# Fitting an antibody to a charged patch of thymidylate kinase

How can one binder satisfy charged and greasy side chains that sit side by side? That was the problem posed by this site on Photobacterium thymidylate kinase, where arginines and glutamates lay among hydrophobic residues. Burying a charge costs it its water, so each needs a partner or a way out to solvent.

The target sequence, possibly a single domain, was: MVLSECRQLMSQHSFVEARLVHDFLSAGWSIHFIDYEGNDVPLTDTYGIPCSFDSLKQAEDQVNQVGECPVRIDSLFRFAER

The starting antibody Fv was: VH: EVQLQESGAELMKPGASVKISCKATGYIVTLYDMEWIKQRPGHSLEWIGEINPFYNVIYYNEKVKGKVTFTADASSNTAYMQLSSLTSEDSAVYYCARQDLYIDYWGQGTTLTVSS VL: DIELTQSPATLSVTPGDSVSLSCRASQSVVGNLHWYQQKSHESPRLLIKYASRLMSGIPSRFSGSGSGTDFTLSINSVETEDFGVYFCQQGWKLPFTFGGGTKLDIK

Predicted structure:
């Protein structure tokens, strides 16, 4: 879901939290918004490719530009099992 | 069968330090955040803080900053909380609890008594 | 810090009665509010996540409602195993905070 759509959903309080996920392949951080039904909503570009950030701070800053919600760091292996 | 087994009750003197352990079974401790919660008789439950054990990212409640240290040991699958400079106000039951979007499993609690 | 105020402090009921427990937040927690049960000499147990989502294995007589600042835990037809203390907890902002609890007593 692209940035503008994530901002719209955030303004409607649709997300319970943002999870920061490390990706071994890209060696970067991705942002996954979780809604109240538990659905995983990744922040992507217009082609549906998950955005990648070089550091936790850059990823946290990007979440803050979307809006206010709890931010947590997800453990790598839990997502890799999906 | 996720279980969190805490260390046994502690009787301590003021000014001492104590280290409470929380051994996880049924899951790998580095996969989830660990919360620490204090329960005093006659007071609300108090969130002490949390650790992400994989990245060693720690958040402390400001009320306990300088009092508490969190660590974790992946080889023993155990999380730890150390309390320093103990006072009678530290007498409480201390819980470890696993976090995944919400707190889903709690340890049995460790009773700490600080008396002169 | 977000303060959670639970009322009443104690609620005395006969098994079979239906009850509602209140939790009020000092500022909006949106829907990031959870309900726990603690029986004597036990750890807390999560009943309801995100205001209204019943945990697996929790009897359907338990339900939750509310959003923002006002939340309610309801128990339809209280059973003897339901006696204990009920806490609300917000996860919207650090530090996470708990309500003072409502004791559900037999009477």
């Amino acid at each position: 879901m692209v940035l503008s759509e994530c901002r719209q959903l955030m303004s409607q309080h649709s997300f319970v939290e943002a999870r920061l996920v490390h990706d071994f392949l890209s060696a970067g951080w991705s942002i996954h918004f979780i809604d109240y039904e538990g659905n995983d909503v990744p922040l992507t570009d217009t082609y549906g490719i998950p955005c990648s950030f070089d550091s936790l701070k850059q990823a946290e800053d990007q979440v803050n530009q979307v809006g206010e919600c709890p931010v947590r760091i997800d453990s790598l292996f839990r997502f890799a099992e999906r | 069968e996720v279980q969190l087994q805490e260390s046994g009750a502690e009787l301590m003197k003021p000014g001492a330090s104590v280290k409470i352990s929380c051994k996880a079974t049924g899951y790998i401790v580095t996969l989830y955040d660990m919360e620490w919660i204090k329960q005093r008789p006659g007071h609300s439950l108090e969130w002490i803080g949390e650790i992400n054990p994989f990245y060693n990212v720690i958040y402390y409640n400001e009320k306990v900053k300088g009092k508490v240290t969190f660590t974790a040991d992946a080889s023993s699958n155990t999380a730890y909380m150390q309390l320093s400079s103990l006072t009678s106000e530290d007498s409480a039951v201390y819980y470890c609890a696993r976090q995944d979007l919400y707190i889903d499993y709690w340890g049995q609690g460790t009773t700490l008594t600080v008396s002169s | 810090d977000i303060e959670l105020t639970q009322s009443p402090a104690t609620l005395s009921v006969t098994p079979g009665d239906s009850v509602s427990l209140s939790c009020r937040a000092s500022q909006s927690v949106v829907g990031n509010l959870h309900w726990y049960q603690q029986k004597s000499h036990e750890s807390p147990r999560l009943l309801i996540k995100y205001a209204s989502r019943l945990m697996s294995g929790i009897p359907s007589r338990f339900s939750g409602s509310g959003s923002g600042t006002d939340f309610t835990l309801s128990i339809n037809s209280v059973e003897t195993e339901d006696f204990g203390v009920y806490f609300c907890q917000q996860g919207w902002k650090l530090p996470f905070t708990f309500g003072g609890g409502t004791k559900l007593d037999i009477k």

Every structure and binding verdict here came from prediction, not measurement. Numbering runs sequentially along each chain; antibody residues carry VH or VL, and unprefixed residues belong to the target.

## The acidic cluster and the VL loops

The starting Fv was our current lead, and the first design added VH E50P and VL W92F. Scoring suggested far poorer binding. VH E50 had paired with R72, and VL W92 had covered E68, C69 and P70. Proline cannot form that salt bridge, but no reliable pose emerged to apportion blame.

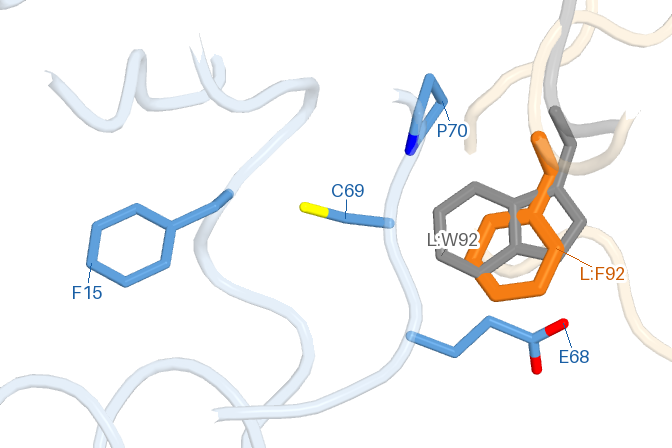
VL W92F near F15, E68, C69 and P70, with the old side chain gray, the new orange and target residues blue. The close-ups each come from a single predicted structure, whose polar contacts are dashed; the description keeps to bonds found in a majority of the models.

With VH Y59F, VL G31N and VL N32K, predicted association was strongly disfavored relative to the current lead. The original residues had only grazed the target, and with the new pose uncertain, contacts offered no explanation.

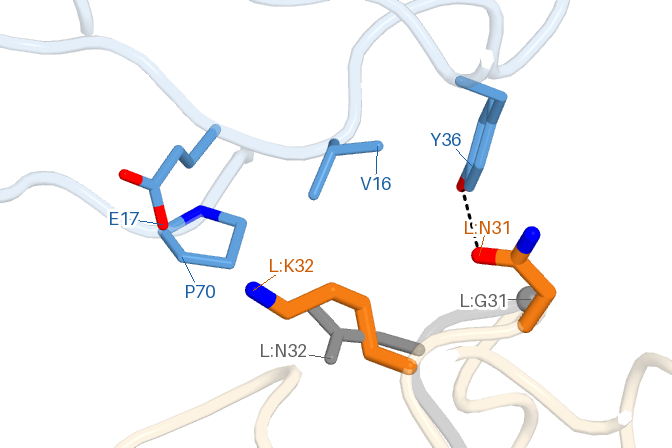
VL N32K and G31N near V16, E17, Y36 and P70.

## The VH loops along the target's strands

Next came VH L31M and VH V57W; modelled binding dropped sharply. The leucine had rested on F77, its backbone hydrogen-bonded to S75, and the valine on I73. Tryptophan may have been too bulky, though the pose was unresolved.

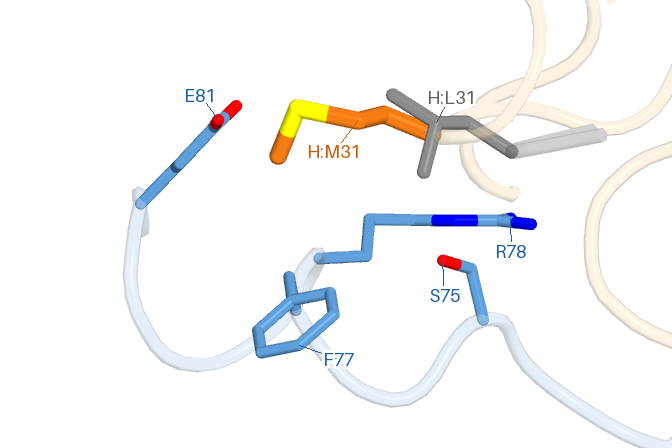
VH L31M near S75, F77, R78 and E81.

Scoring VH L31P, VL Y50F and VL G91I suggested poorer binding. VL Y50 had lain against V16 and Y36, and VL G91 had brushed P70. Proline could have disturbed the backbone bond to S75, but there was no dependable structure to check.

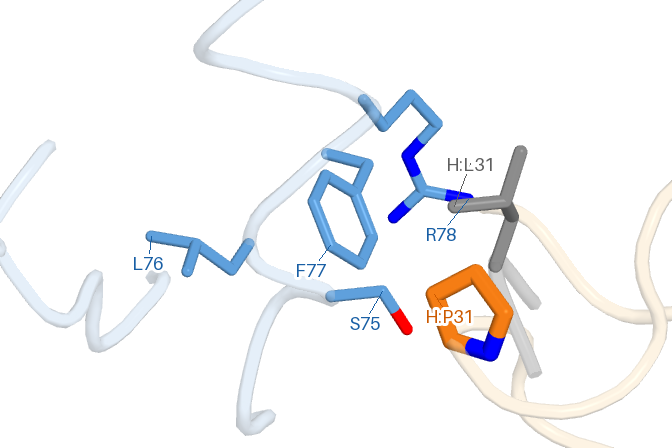
VH L31P, laid onto the earlier pose, near S75, L76, F77 and R78.

For VH L31E with VH L101W, predicted association was disfavored. One substitution put charge where leucine had met F77; the other enlarged a residue nestled against E17, R19 and I34. Again the pose was uncertain.

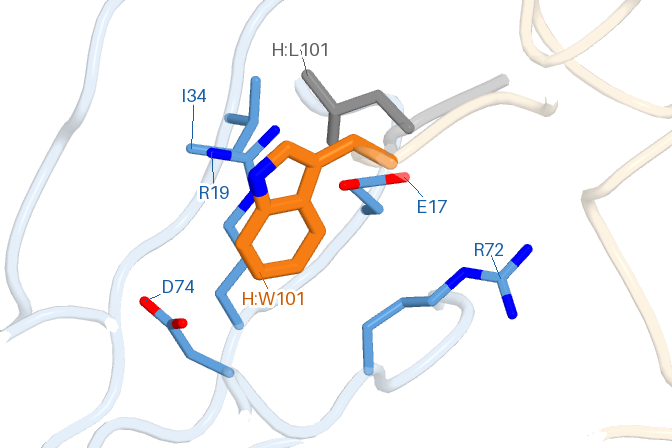
VH L101W near E17, R19, I34, R72 and D74.

We tried VH V57H and VH D100A; modelled binding fell steeply. A polar ring replaced the valine on I73, and alanine removed a salt bridge to R19. Either might have mattered, and no trustworthy pose resulted.

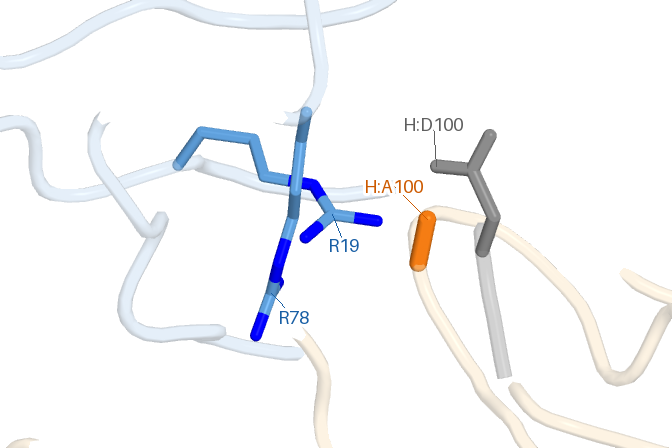
VH D100A near R19 and R78.

Scoring VH N52M, VH Y55F and VL G31R suggested better binding, and this design became the current lead. VH M52 traded a hydrogen bond to the I73 backbone for packing on that residue. VH F55 left W29 and lay along I73, D74 and S75. VL R31 reached the H13 backbone and leaned on Y36. Elsewhere, some VH packing disappeared, while VH L31 gained R78, E81 and R82. No single substitution could claim the credit.

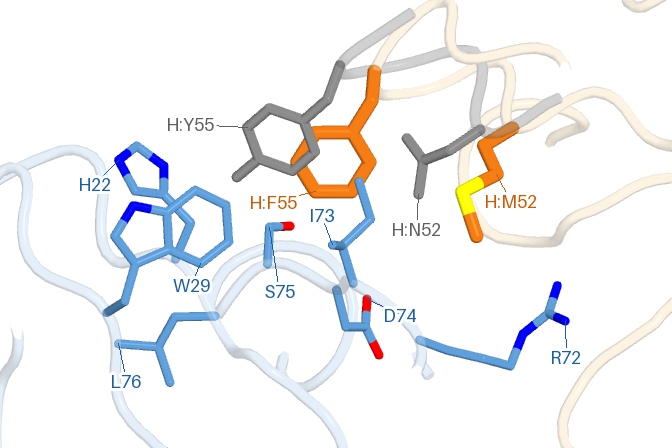
VH Y55F and N52M near H22, W29 and R72 through L76.

## The rim at H13 and the strand at I73

For VL V30G with VL F96L, predicted association was heavily disfavored. Both shrank hydrophobic side chains, one that had pressed on H13 and one that had skimmed R72. Lost packing was plausible, but the pose could not be settled.

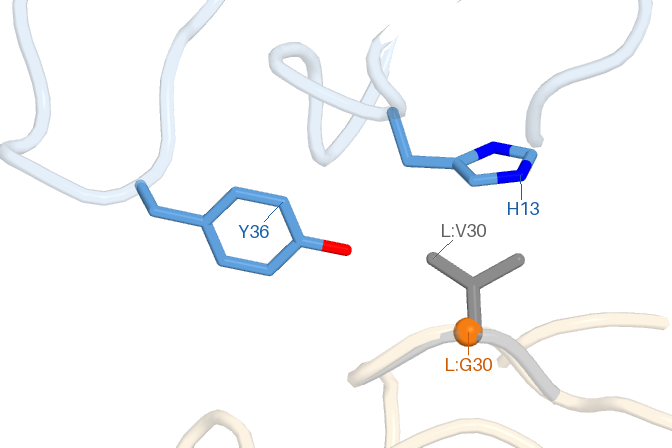
VL V30G, laid onto the earlier pose, near H13 and Y36.

We tried the reversion VH F55Y alone; modelled binding dropped. Tyrosine kept the strand contacts and added H22, yet VH M52 lost I73. The hydroxyl may have nudged the loop out of place.

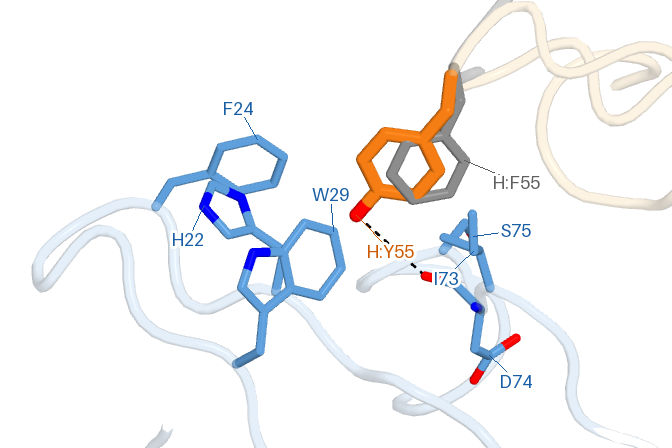
VH F55Y near H22, W29 and I73 through S75.

Scoring VH D33E, VH F55Y and VH D100N suggested poorer binding. The longer acid added R19 to its partners R72 and R78, and the tyrosine hydrogen-bonded to H22. The asparagine exchanged salt bridges with R19 and R82 for a hydrogen bond to R82. VH M52 again lost I73, and VH F54 lost R78, so the new polar contacts apparently did not compensate.

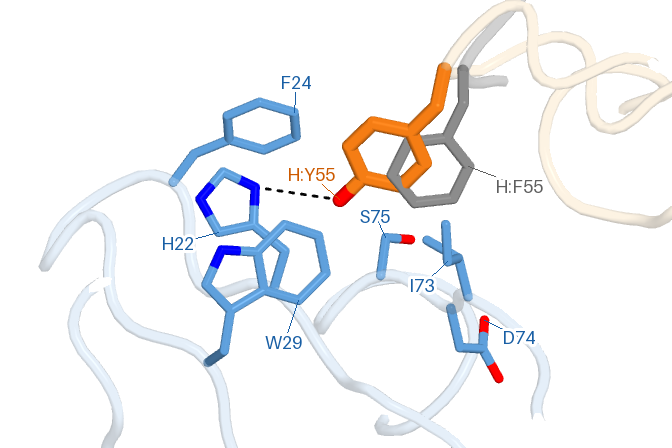
VH F55Y near H22, F24, W29 and I73.

## The V16 patch and the flanks of the site

For VL Y50F alone, predicted association was favored, giving a new current lead. The ring still sat on V16 and Y36, while VH L101 shifted from R19 to V16. Perhaps the hydroxyl had been shedding water without gaining a partner. Its earlier showing, alongside other substitutions, had not revealed this benefit.

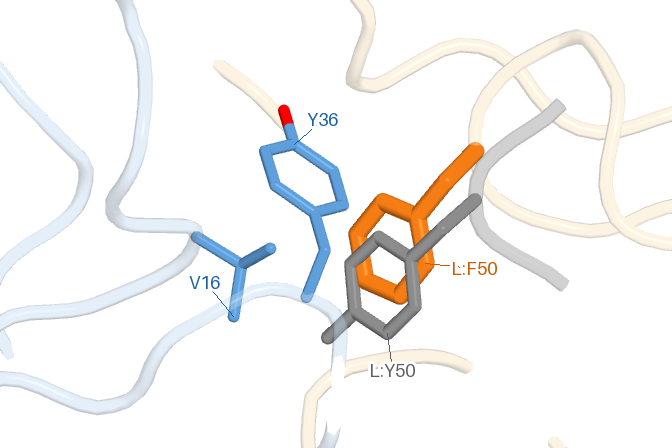
VL Y50F near V16 and Y36.

We tried VH L31F; modelled binding held steady, and leucine stayed. The ring packed on F77 instead of R82, keeping R78, E81 and the backbone bond to R82. This spot seemed to accept either hydrophobic shape.

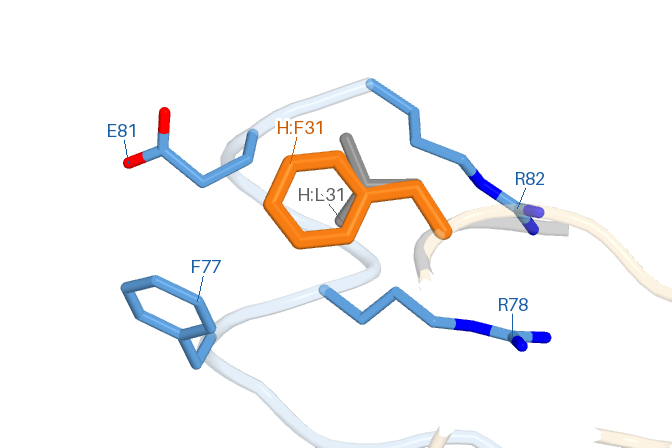
VH L31F near F77, R78, E81 and R82.

Scoring VL R53T and VL W92I suggested poorer binding. Threonine lost the arginine's hydrogen bond to the Y36 backbone. Isoleucine kept only P70 of the tryptophan's footprint, and neighboring VL K93 lost its salt bridge to E68. Both replacements probably lacked reach.

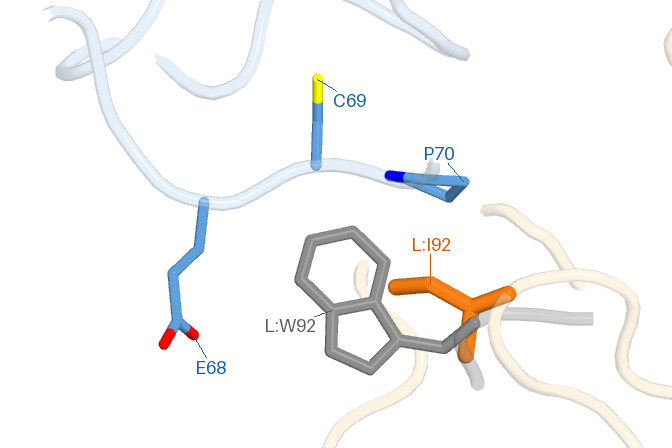
VL W92I near E68, C69 and P70.

## Around R72 and I73

For VH M52I, predicted association was strongly disfavored. Isoleucine still touched I73, but VH L31 lost its packing on R78 and E81 and its bond to R82. New contacts, including a salt bridge from VH E35 to R72, did not make up for it. Branching near the backbone may have shifted the fit.

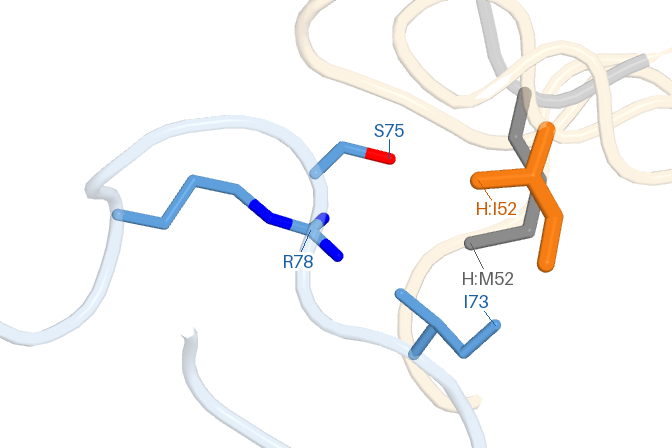
VH M52I near I73, S75 and R78.

We tried VH Q99I and VH D100N; modelled binding rose, and both entered the current lead. Isoleucine packed on R72, which glutamine had only grazed, plausibly using the arginine's hydrocarbon stem. Asparagine replaced the salt bridges to R19 and R82 with a hydrogen bond to R19. Neither substitution was tested alone.

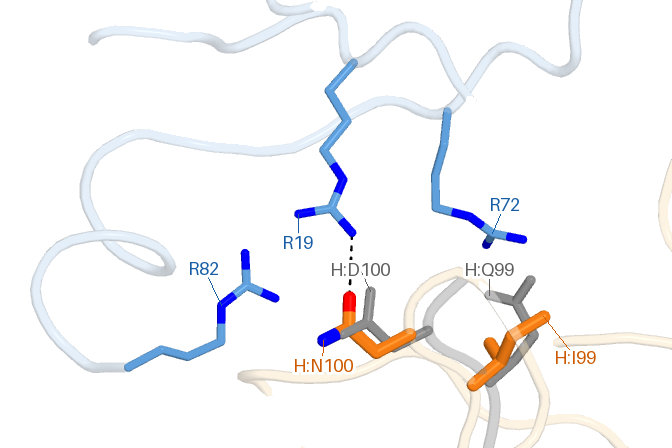
VH D100N and Q99I near R19, R72 and R82.

Scoring VH F55R suggested much poorer binding. Arginine kept only I73, while VH Y32, VH M52 and VH F54 all lost packing. A flexible, charged chain seemed a poor stand-in for a flat ring.

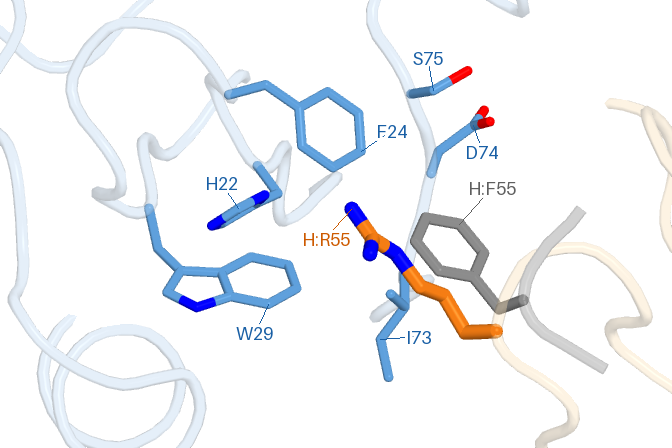
VH F55R near H22, W29 and I73 through S75.

For VH L31M, VH F55L and VL F96L, predicted association was disfavored. Methionine stopped packing on R82, VH L55 merely brushed the strand, and VL L96 lost touch with R72. The shared theme appeared to be thinner packing.

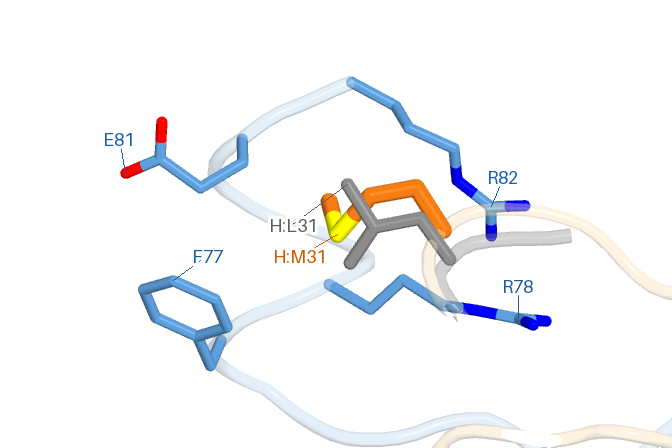
VH L31M near F77, R78, E81 and R82.

We tried VH F54I, VH F55R and VL R31M; modelled binding plunged. Isoleucine gave up F77 and R78, arginine again held only I73, and methionine kept Y36 but lost the H13 hydrogen bond. VH D33 also lost R78. VH F55R alone had already produced a large predicted loss.

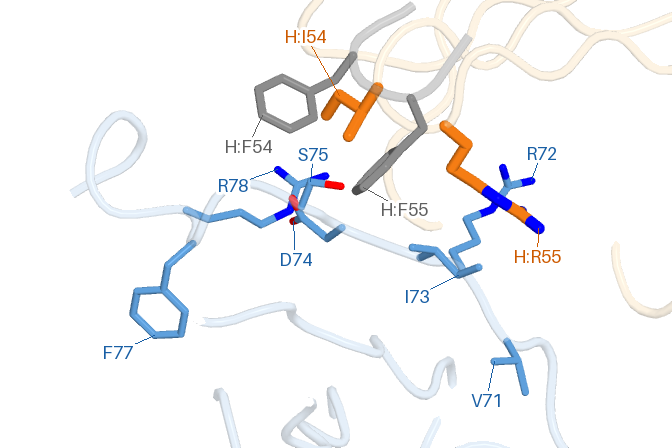
VH F54I and F55R near V71 through S75, F77 and R78.

## What the target wanted

The best design carried VH N52M, Y55F, Q99I and D100N with VL G31R and Y50F. It had a confidently modelled interface and far better predicted binding than the start.

Its sequence was: VH: EVQLQESGAELMKPGASVKISCKATGYIVTLYDMEWIKQRPGHSLEWIGEIMPFFNVIYYNEKVKGKVTFTADASSNTAYMQLSSLTSEDSAVYYCARINLYIDYWGQGTTLTVSS VL: DIELTQSPATLSVTPGDSVSLSCRASQSVVRNLHWYQQKSHESPRLLIKFASRLMSGIPSRFSGSGSGTDFTLSINSVETEDFGVYFCQQGWKLPFTFGGGTKLDIK

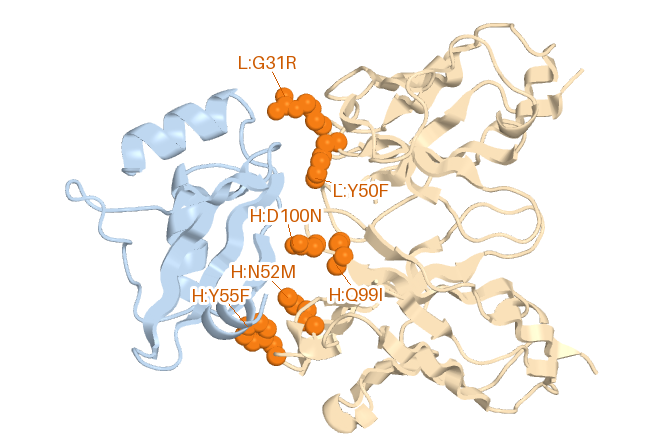
The final complex, target pale blue and binder pale orange, with substituted side chains as orange spheres.

The predictions favored acids at VH 33 and 50 to meet R72, with the former also reaching R78, and hydrophobic packing around them. That meant methionine at VH 52, phenylalanines at VH 54 and 55, and leucine or phenylalanine at VH 31. Isoleucine at VH 99 and asparagine at VH 100 were favored as a pair.

Across the site, the preferred model placed VL F50 and VH L101 on V16, and VL W92 over E68 to P70. Long basic side chains at VL 31, 53 and 93 reached the H13 backbone, the Y36 backbone and E68, respectively.

The clearest things to avoid were isoleucine at VH 52, tyrosine or arginine at VH 55, and the hydroxyl at VL 50. Shortening the VL contact residues also looked risky, though it was only tried in combinations. Extra salt bridges did not rescue predicted binding when the surrounding packing gave way.